Fitting a minibinder to a TlpA family protein disulfide reductase

The surface that the binder covers on this gammaproteobacterial TlpA family reductase is made of loops and short stretches of helix. It offers a tryptophan, two methionines and two prolines, along with several polar and charged side chains. The binder is a helical chain of 63 residues. None of its versions has been made or tested, so all structures and outcomes here are predictions.

Target sequence: MTQISLSPLRHLGVATSLALAIGIPALTQAAEPAPALNLPTENGSVSLSDLKGKVVLLDFWASWCGPCRQSFPWMNDMQAKYSDQGFEVVAVNLDQDKEAATEFLDQIPANFTIAYDTEGATPEAYRVMGMPSAYLIDRDGNIHSQHIGFHNDRKDSYEEDIRGLLSTAQN

Starting binder: PSEEEFEEKFKEFAKYLDKYGEEERPEAAFAFAEKHGLSQKFMFRLMAKYQKLRKLRKRLRRR

Here is the predicted structure of the unmutated complex.
Amino acid sequence: MTQISLSPLRHLGVATSLALAIGIPALTQAAEPAPALNLPTENGSVSLSDLKGKVVLLDFWASWCGPCRQSFPWMNDMQAKYSDQGFEVVAVNLDQDKEAATEFLDQIPANFTIAYDTEGATPEAYRVMGMPSAYLIDRDGNIHSQHIGFHNDRKDSYEEDIRGLLSTAQN
Amino acid sequence: PSEEEFEEKFKEFAKYLDKYGEEERPEAAFAFAEKHGLSQKFMFRLMAKYQKLRKLRKRLRRR
């Protein structure tokens, strides 16, 4: 009565395929898409959808932001250092009066894209809670991290995050 | 918000911000907005007026 039917091994190749078929579901963290952004610049417009494939540092600033005077030189350095690797800075100005932004930029040069949001829609969409606020966005357009304020003792950590995203799989 | 509501809130905002220097003022502005349940757009409008007030004060000191 202990007859074990081994005749069912009709397809011995199936066992190897089954291990492959179970596969490893992608155990990736849920991606957090950056909110859509399409804003005027001095010479046209910028949108995040057009920047897919690049690592983007999206910065929110205003002329009344004292610490923003310190972040801009660092962002110029990052733009210059990494632009050839697919890195781009986009700094969103939140002044309601563009003249105030112009006064700031006359004193503190920006060698990166300045976008203007006089209507104030983007800081709400990004839940901006301080200034400067910067969002590091990966090549797929997902938010990797954010930084509130600008702290000189954290510059190396910020740059390490940029390098990490630039060096990851880009496909 | 009404013009009257804005002006009343601005007086309170300006008094609060006057306690802070330029480096701390952004954080103070965001904290004020959160405490009073103000939208960020409303707070940015307060800041724009506050900056005009600061410029006026500077001009009056110079005479």

Each variant is compared with the baseline, the best design so far. Changes are always to the binder, and the residues they touch belong to the target.

What happens with E23->D, E34->A, F44->G and M47->L together? E23 hydrogen-bonds to Q70, E34 grazes M129, F44 rests on W64, L94, P123 and M131, and M47 lies against W64. The variant scores far below the baseline, with no reliable placement on the target. Removing the broadly engaged F44 ring is a plausible cause, though the four changes cannot be separated.

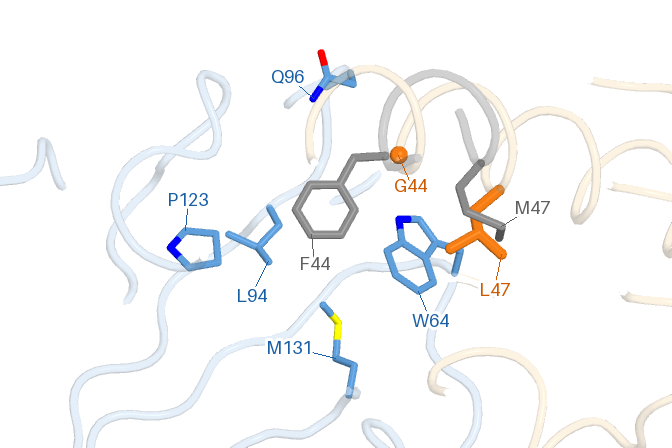
F44->G and M47->L near the target's W64, L94, P123 and M131, with old side chains gray, new ones orange and target residues blue. Only one of the repeated predictions is pictured each time, with dashes for its possible hydrogen bonds; the text goes by what most predictions agree on, which may be fewer bonds.

What does A48->G do alone, where the third helix only brushes Q96? It is computed to be favorable and becomes the baseline. The glycine lightly touches W64, while binder K41 gains packing on E119 and binder Q51 gains hydrogen bonds to S63. Losing a methyl group may let the helix settle closer.

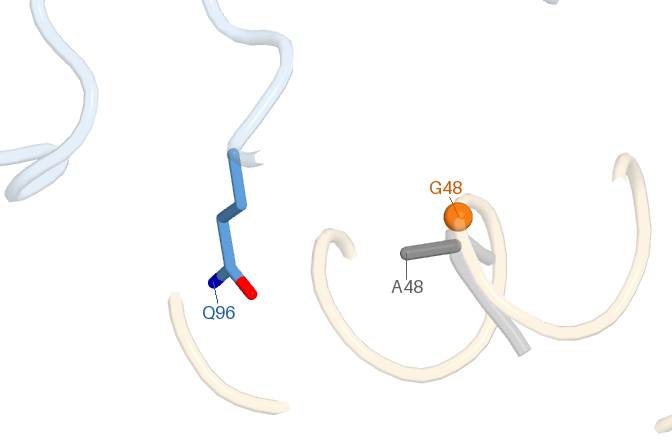
A48->G beside the target's Q96.

How do E22->L, F30->A, S39->K and R45->D fare? E22 packs on G66 and pairs with R69, F30 covers V128 through M131, S39 has no steady partner, and R45 leans on Q96. The set is computed to be strongly unfavorable, and no dependable binding mode emerges. Alanine probably leaves much of the F30 patch bare, although the altered charges could also matter.

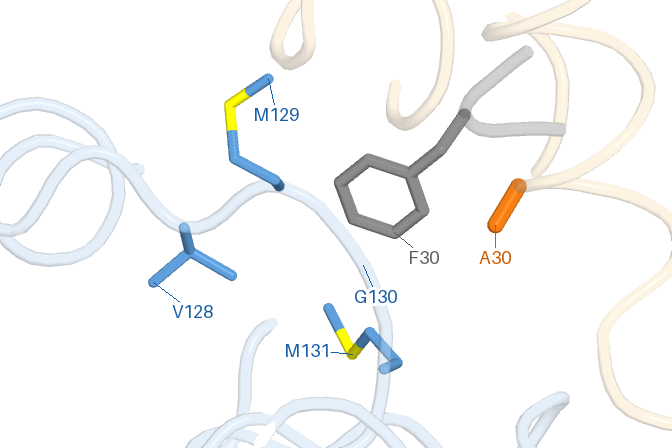
F30->A beside the target's V128, M129, G130 and M131.

Now take E23->I and M47->D, where E23 skims G66, P67 and Q70 and M47 sits on W64. What follows? The pair scores far below the baseline, and its position on the target is uncertain. A carboxylate against tryptophan likely gives up water without finding a compensating partner.

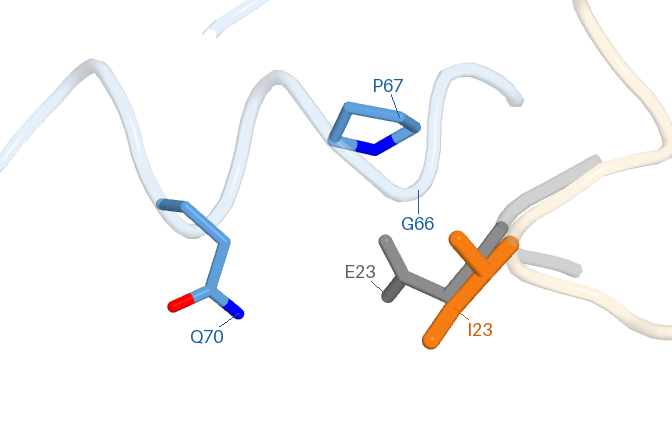
E23->I near the target's G66, P67 and Q70, with the variant laid onto the earlier design's pose.

What about E22->W and F30->Y, at the residue paired with R69 and the ring covering V128 through M131? This variant scores below the baseline. The tryptophan keeps G66 but cannot form the salt bridge, and the tyrosine no longer packs on V128. Either loss could be responsible.

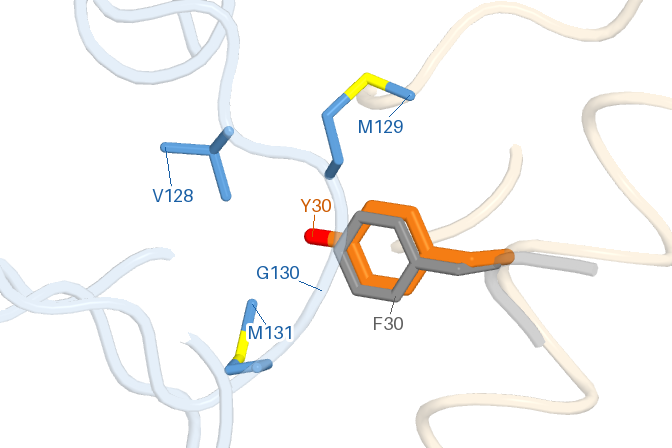
F30->Y beside the target's V128 through M131.

Where do E22->K, K41->R, F44->Y and K55->Y lead? Beforehand, E22 pairs with R69, K41 holds E119, F44 spans its four nonpolar partners, and K55 forms a salt bridge with E103. The result is computed to be very unfavorable. K22 puts positive charge near R69, R41 loses a hydrogen bond to E119, Y44 loses M131, and Y55 has no steady partner. Binder P26 and Q51 also lose packing, so the cost is probably shared.

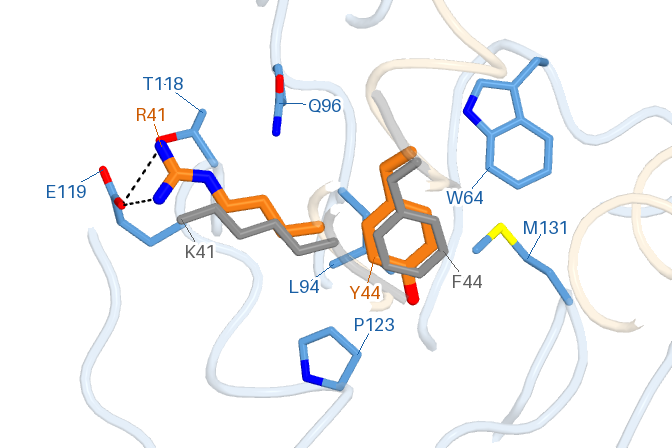
F44->Y and K41->R near the target's W64, L94, E119 and P123.

E22 and K52 form salt bridges with R69 and D97, respectively, so what comes of E22->A with K52->A? The pair scores below the baseline. Both bridges disappear, A22 only grazes G66 and P67, and binder P26 slips off P67. The lost charge pairs or the looser packing could explain it.

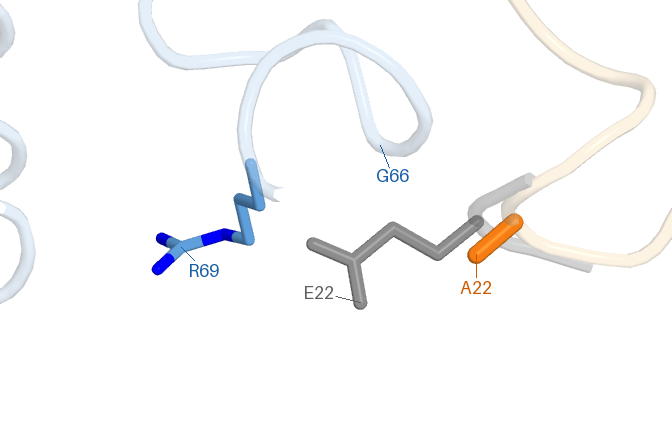
E22->A near the target's G66 and R69.

And K55->Q, at the lysine paired with E103? This change is computed to be unfavorable. Glutamine makes only faint contact with E103. Since nothing else is changed, this is good evidence that the predictions value a positive charge here.

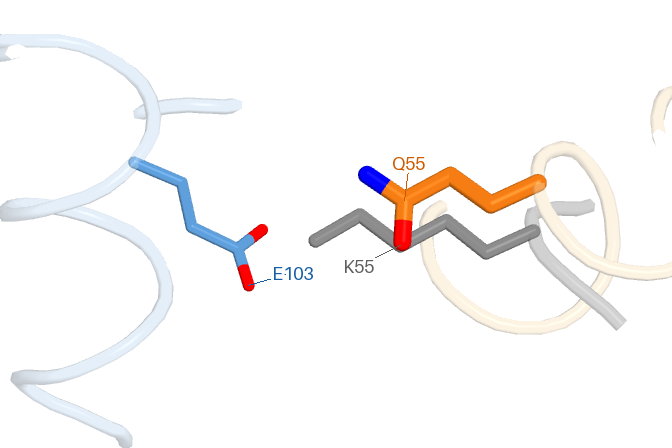
K55->Q beside the target's E103.

Neither F13, in the first helix, nor E34, in the second, has a steady target contact in this baseline. What do F13->M and E34->R bring? They score above it, and both are carried forward. M13 stays off the target and R34 just reaches M129, so the contacts do little to explain the gain.

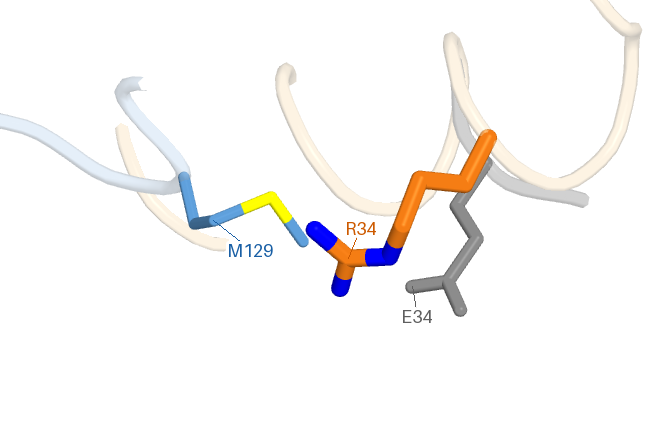
E34->R near the target's M129.

How does the binder respond to E23->M, Q40->L, Q51->S and L56->A? E23 hydrogen-bonds to Q70, Q40 to the V128 backbone, and Q51 to S63 while also packing on W64; L56 has no steady partner. The combination is computed to be favorable and becomes the baseline. M23 packs on G66, P67 and Q70, and L40 packs on P123 and E124, with a backbone hydrogen bond to E124. S51 merely brushes W64, and A56 stays clear. New nonpolar packing may outweigh the lost hydrogen bonds, but no single change can claim the gain.

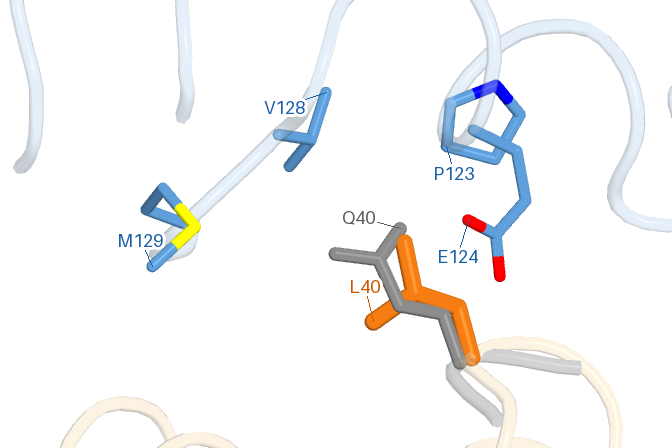
Q40->L near the target's P123, E124, V128 and M129.

What is the effect of M23->A and F30->L, where M23 lies on G66, P67 and Q70 and F30 on V128 through M131? The variant scores far below the baseline. A23 retains only a trace of contact with P67, and L30 keeps just G130 and M131. Both side chains appear too small for their patches.

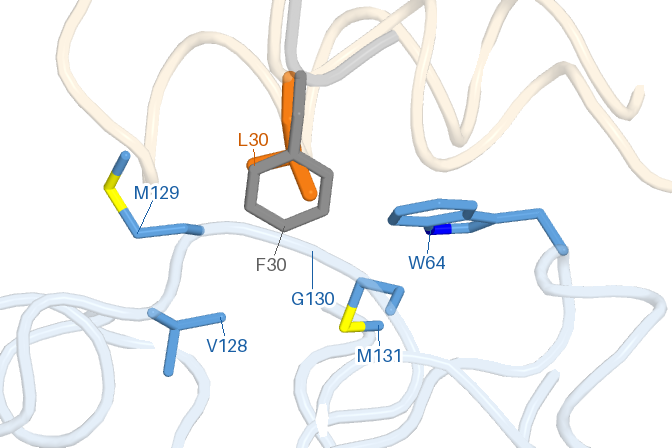
F30->L near the target's W64 and V128 through M131.

By now R34 packs on M129 and hydrogen-bonds to its backbone, S39 grazes E124, L40 rests on P123 and E124, and M47 on W64. What about R34->F, S39->V, L40->N and M47->Y? Together they are computed to be highly unfavorable, leaving no trustworthy model of the complex. Phenylalanine cannot donate the arginine's hydrogen bond, asparagine is less suited to covering proline, and tyrosine may crowd W64.

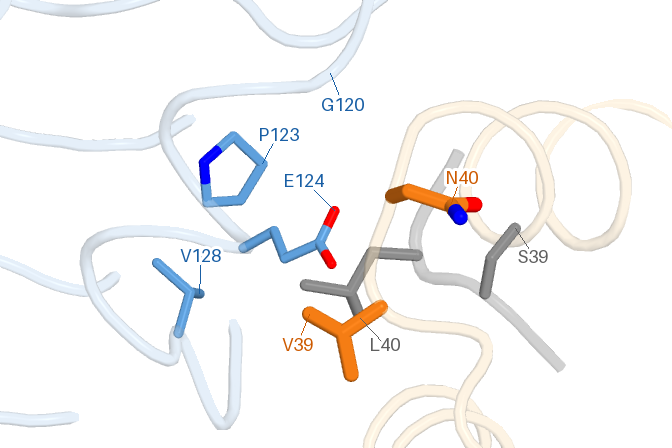
L40->N and S39->V near the target's G120, P123, E124 and V128.

What follows from E22->L and K41->N? Here E22 only packs on G66, while K41 forms a salt bridge with E119 and a backbone hydrogen bond to Q96. The pair scores below the baseline. L22 loses steady contact, and N41 still touches E119 and bonds to Q96, but without the charge pair. The loop seems to shift: binder E24 engages G66 and R69 and A29 meets W64, while M23 and P26 lose packing. The new contacts apparently fail to repay those losses.

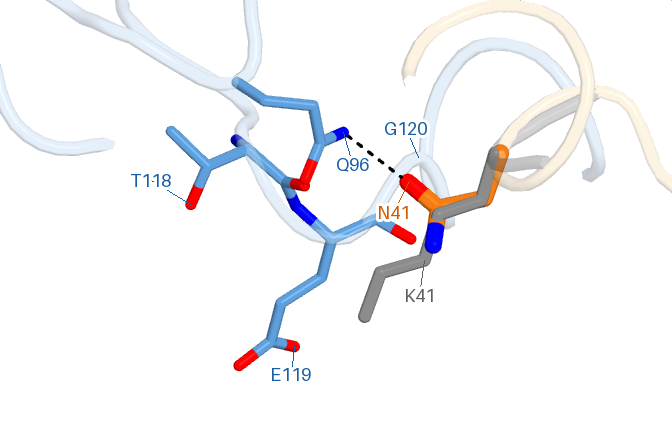
K41->N near the target's Q96, T118, E119 and G120.

How do K41->R, F44->L, M47->I and K52->D compare? The old residues hold E119, the patch from W64 and L94 to P123 and M131, W64 itself, and D97, respectively. The variant scores about level with the baseline, which is retained. L44 keeps only W64 and L94, I47 stays on W64, and D52 puts negative charge near D97. R41, however, spreads over E119, G120, A121 and E124, forming a salt bridge with E124. Its wider reach may offset the losses.

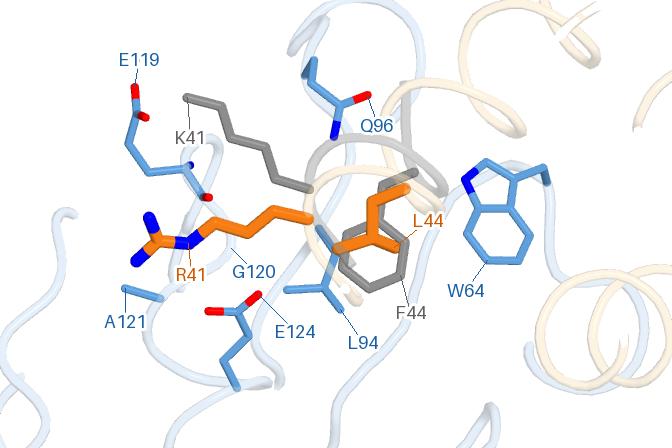
K41->R and F44->L near the target's W64, L94, E119 and E124.

F44 and M47 both rest on W64, so what do F44->D and M47->W do? They score far below the baseline, with no convincing docked arrangement. Aspartate would bring charge into a nonpolar patch, and tryptophan may be too bulky at position 47.

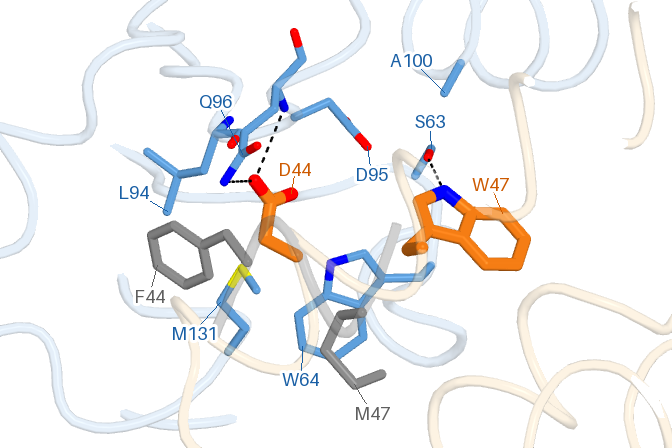
F44->D and M47->W near the target's W64, L94, Q96 and M131.

And F30->Y with M47->Y, at the residues covering V128 through M131 and W64? The pair is computed to be strongly unfavorable, and the binder cannot be placed with confidence. Tyrosine at 30 appeared earlier in a milder setback, which casts suspicion on Y47, though the baseline and accompanying change differ.

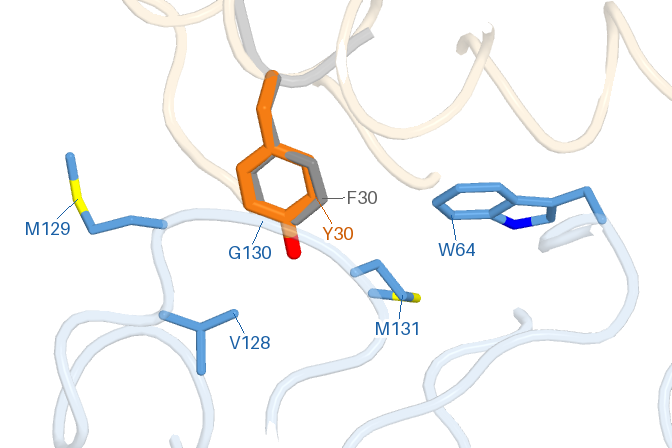
F30->Y near the target's W64 and V128 through M131.

The best design carries F13->M, E23->M, E34->R, Q40->L, A48->G, Q51->S and L56->A. It scores far above the start, and its interface is predicted with confidence.

Final binder: PSEEEFEEKFKEMAKYLDKYGEMERPEAAFAFARKHGLSLKFMFRLMGKYSKLRKARKRLRRR

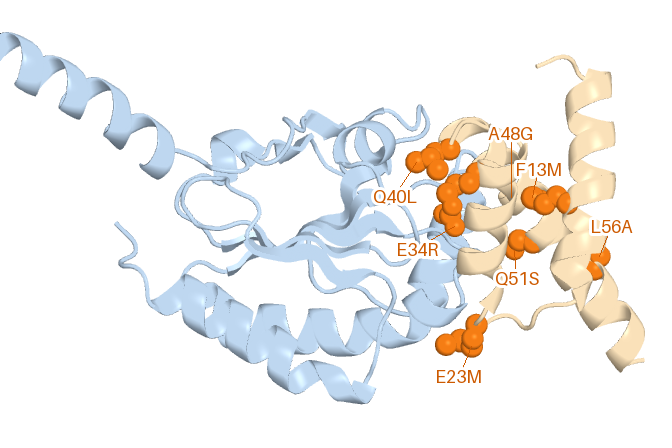
The final complex, with the target pale blue, the binder pale orange and side chains that differ from the start as orange spheres.

What does this target want? The predictions favor a nonpolar center: binder P26 on W64, C65 and P67, F30 across V128 through M131, F44 over W64, L94, P123 and M131, and M47 against W64. Glycine is favored over alanine at 48. M23 and L40 extend the packing and R34 reaches the M129 backbone, though each arrived with other changes. Around this center, the predictions favor positive side chains facing the target's acids, most clearly K55 opposite E103 and probably position 41 near E119. The evidence for K52 opposite D97 is weaker.

They also suggest keeping E22 and avoiding any replacement of F30, charge at 44 or 47, and large rings at 47, although these lessons come from combined changes. Leucine at 44 and isoleucine at 47 are tolerated in one combination, so some nonpolar substitution seems possible there.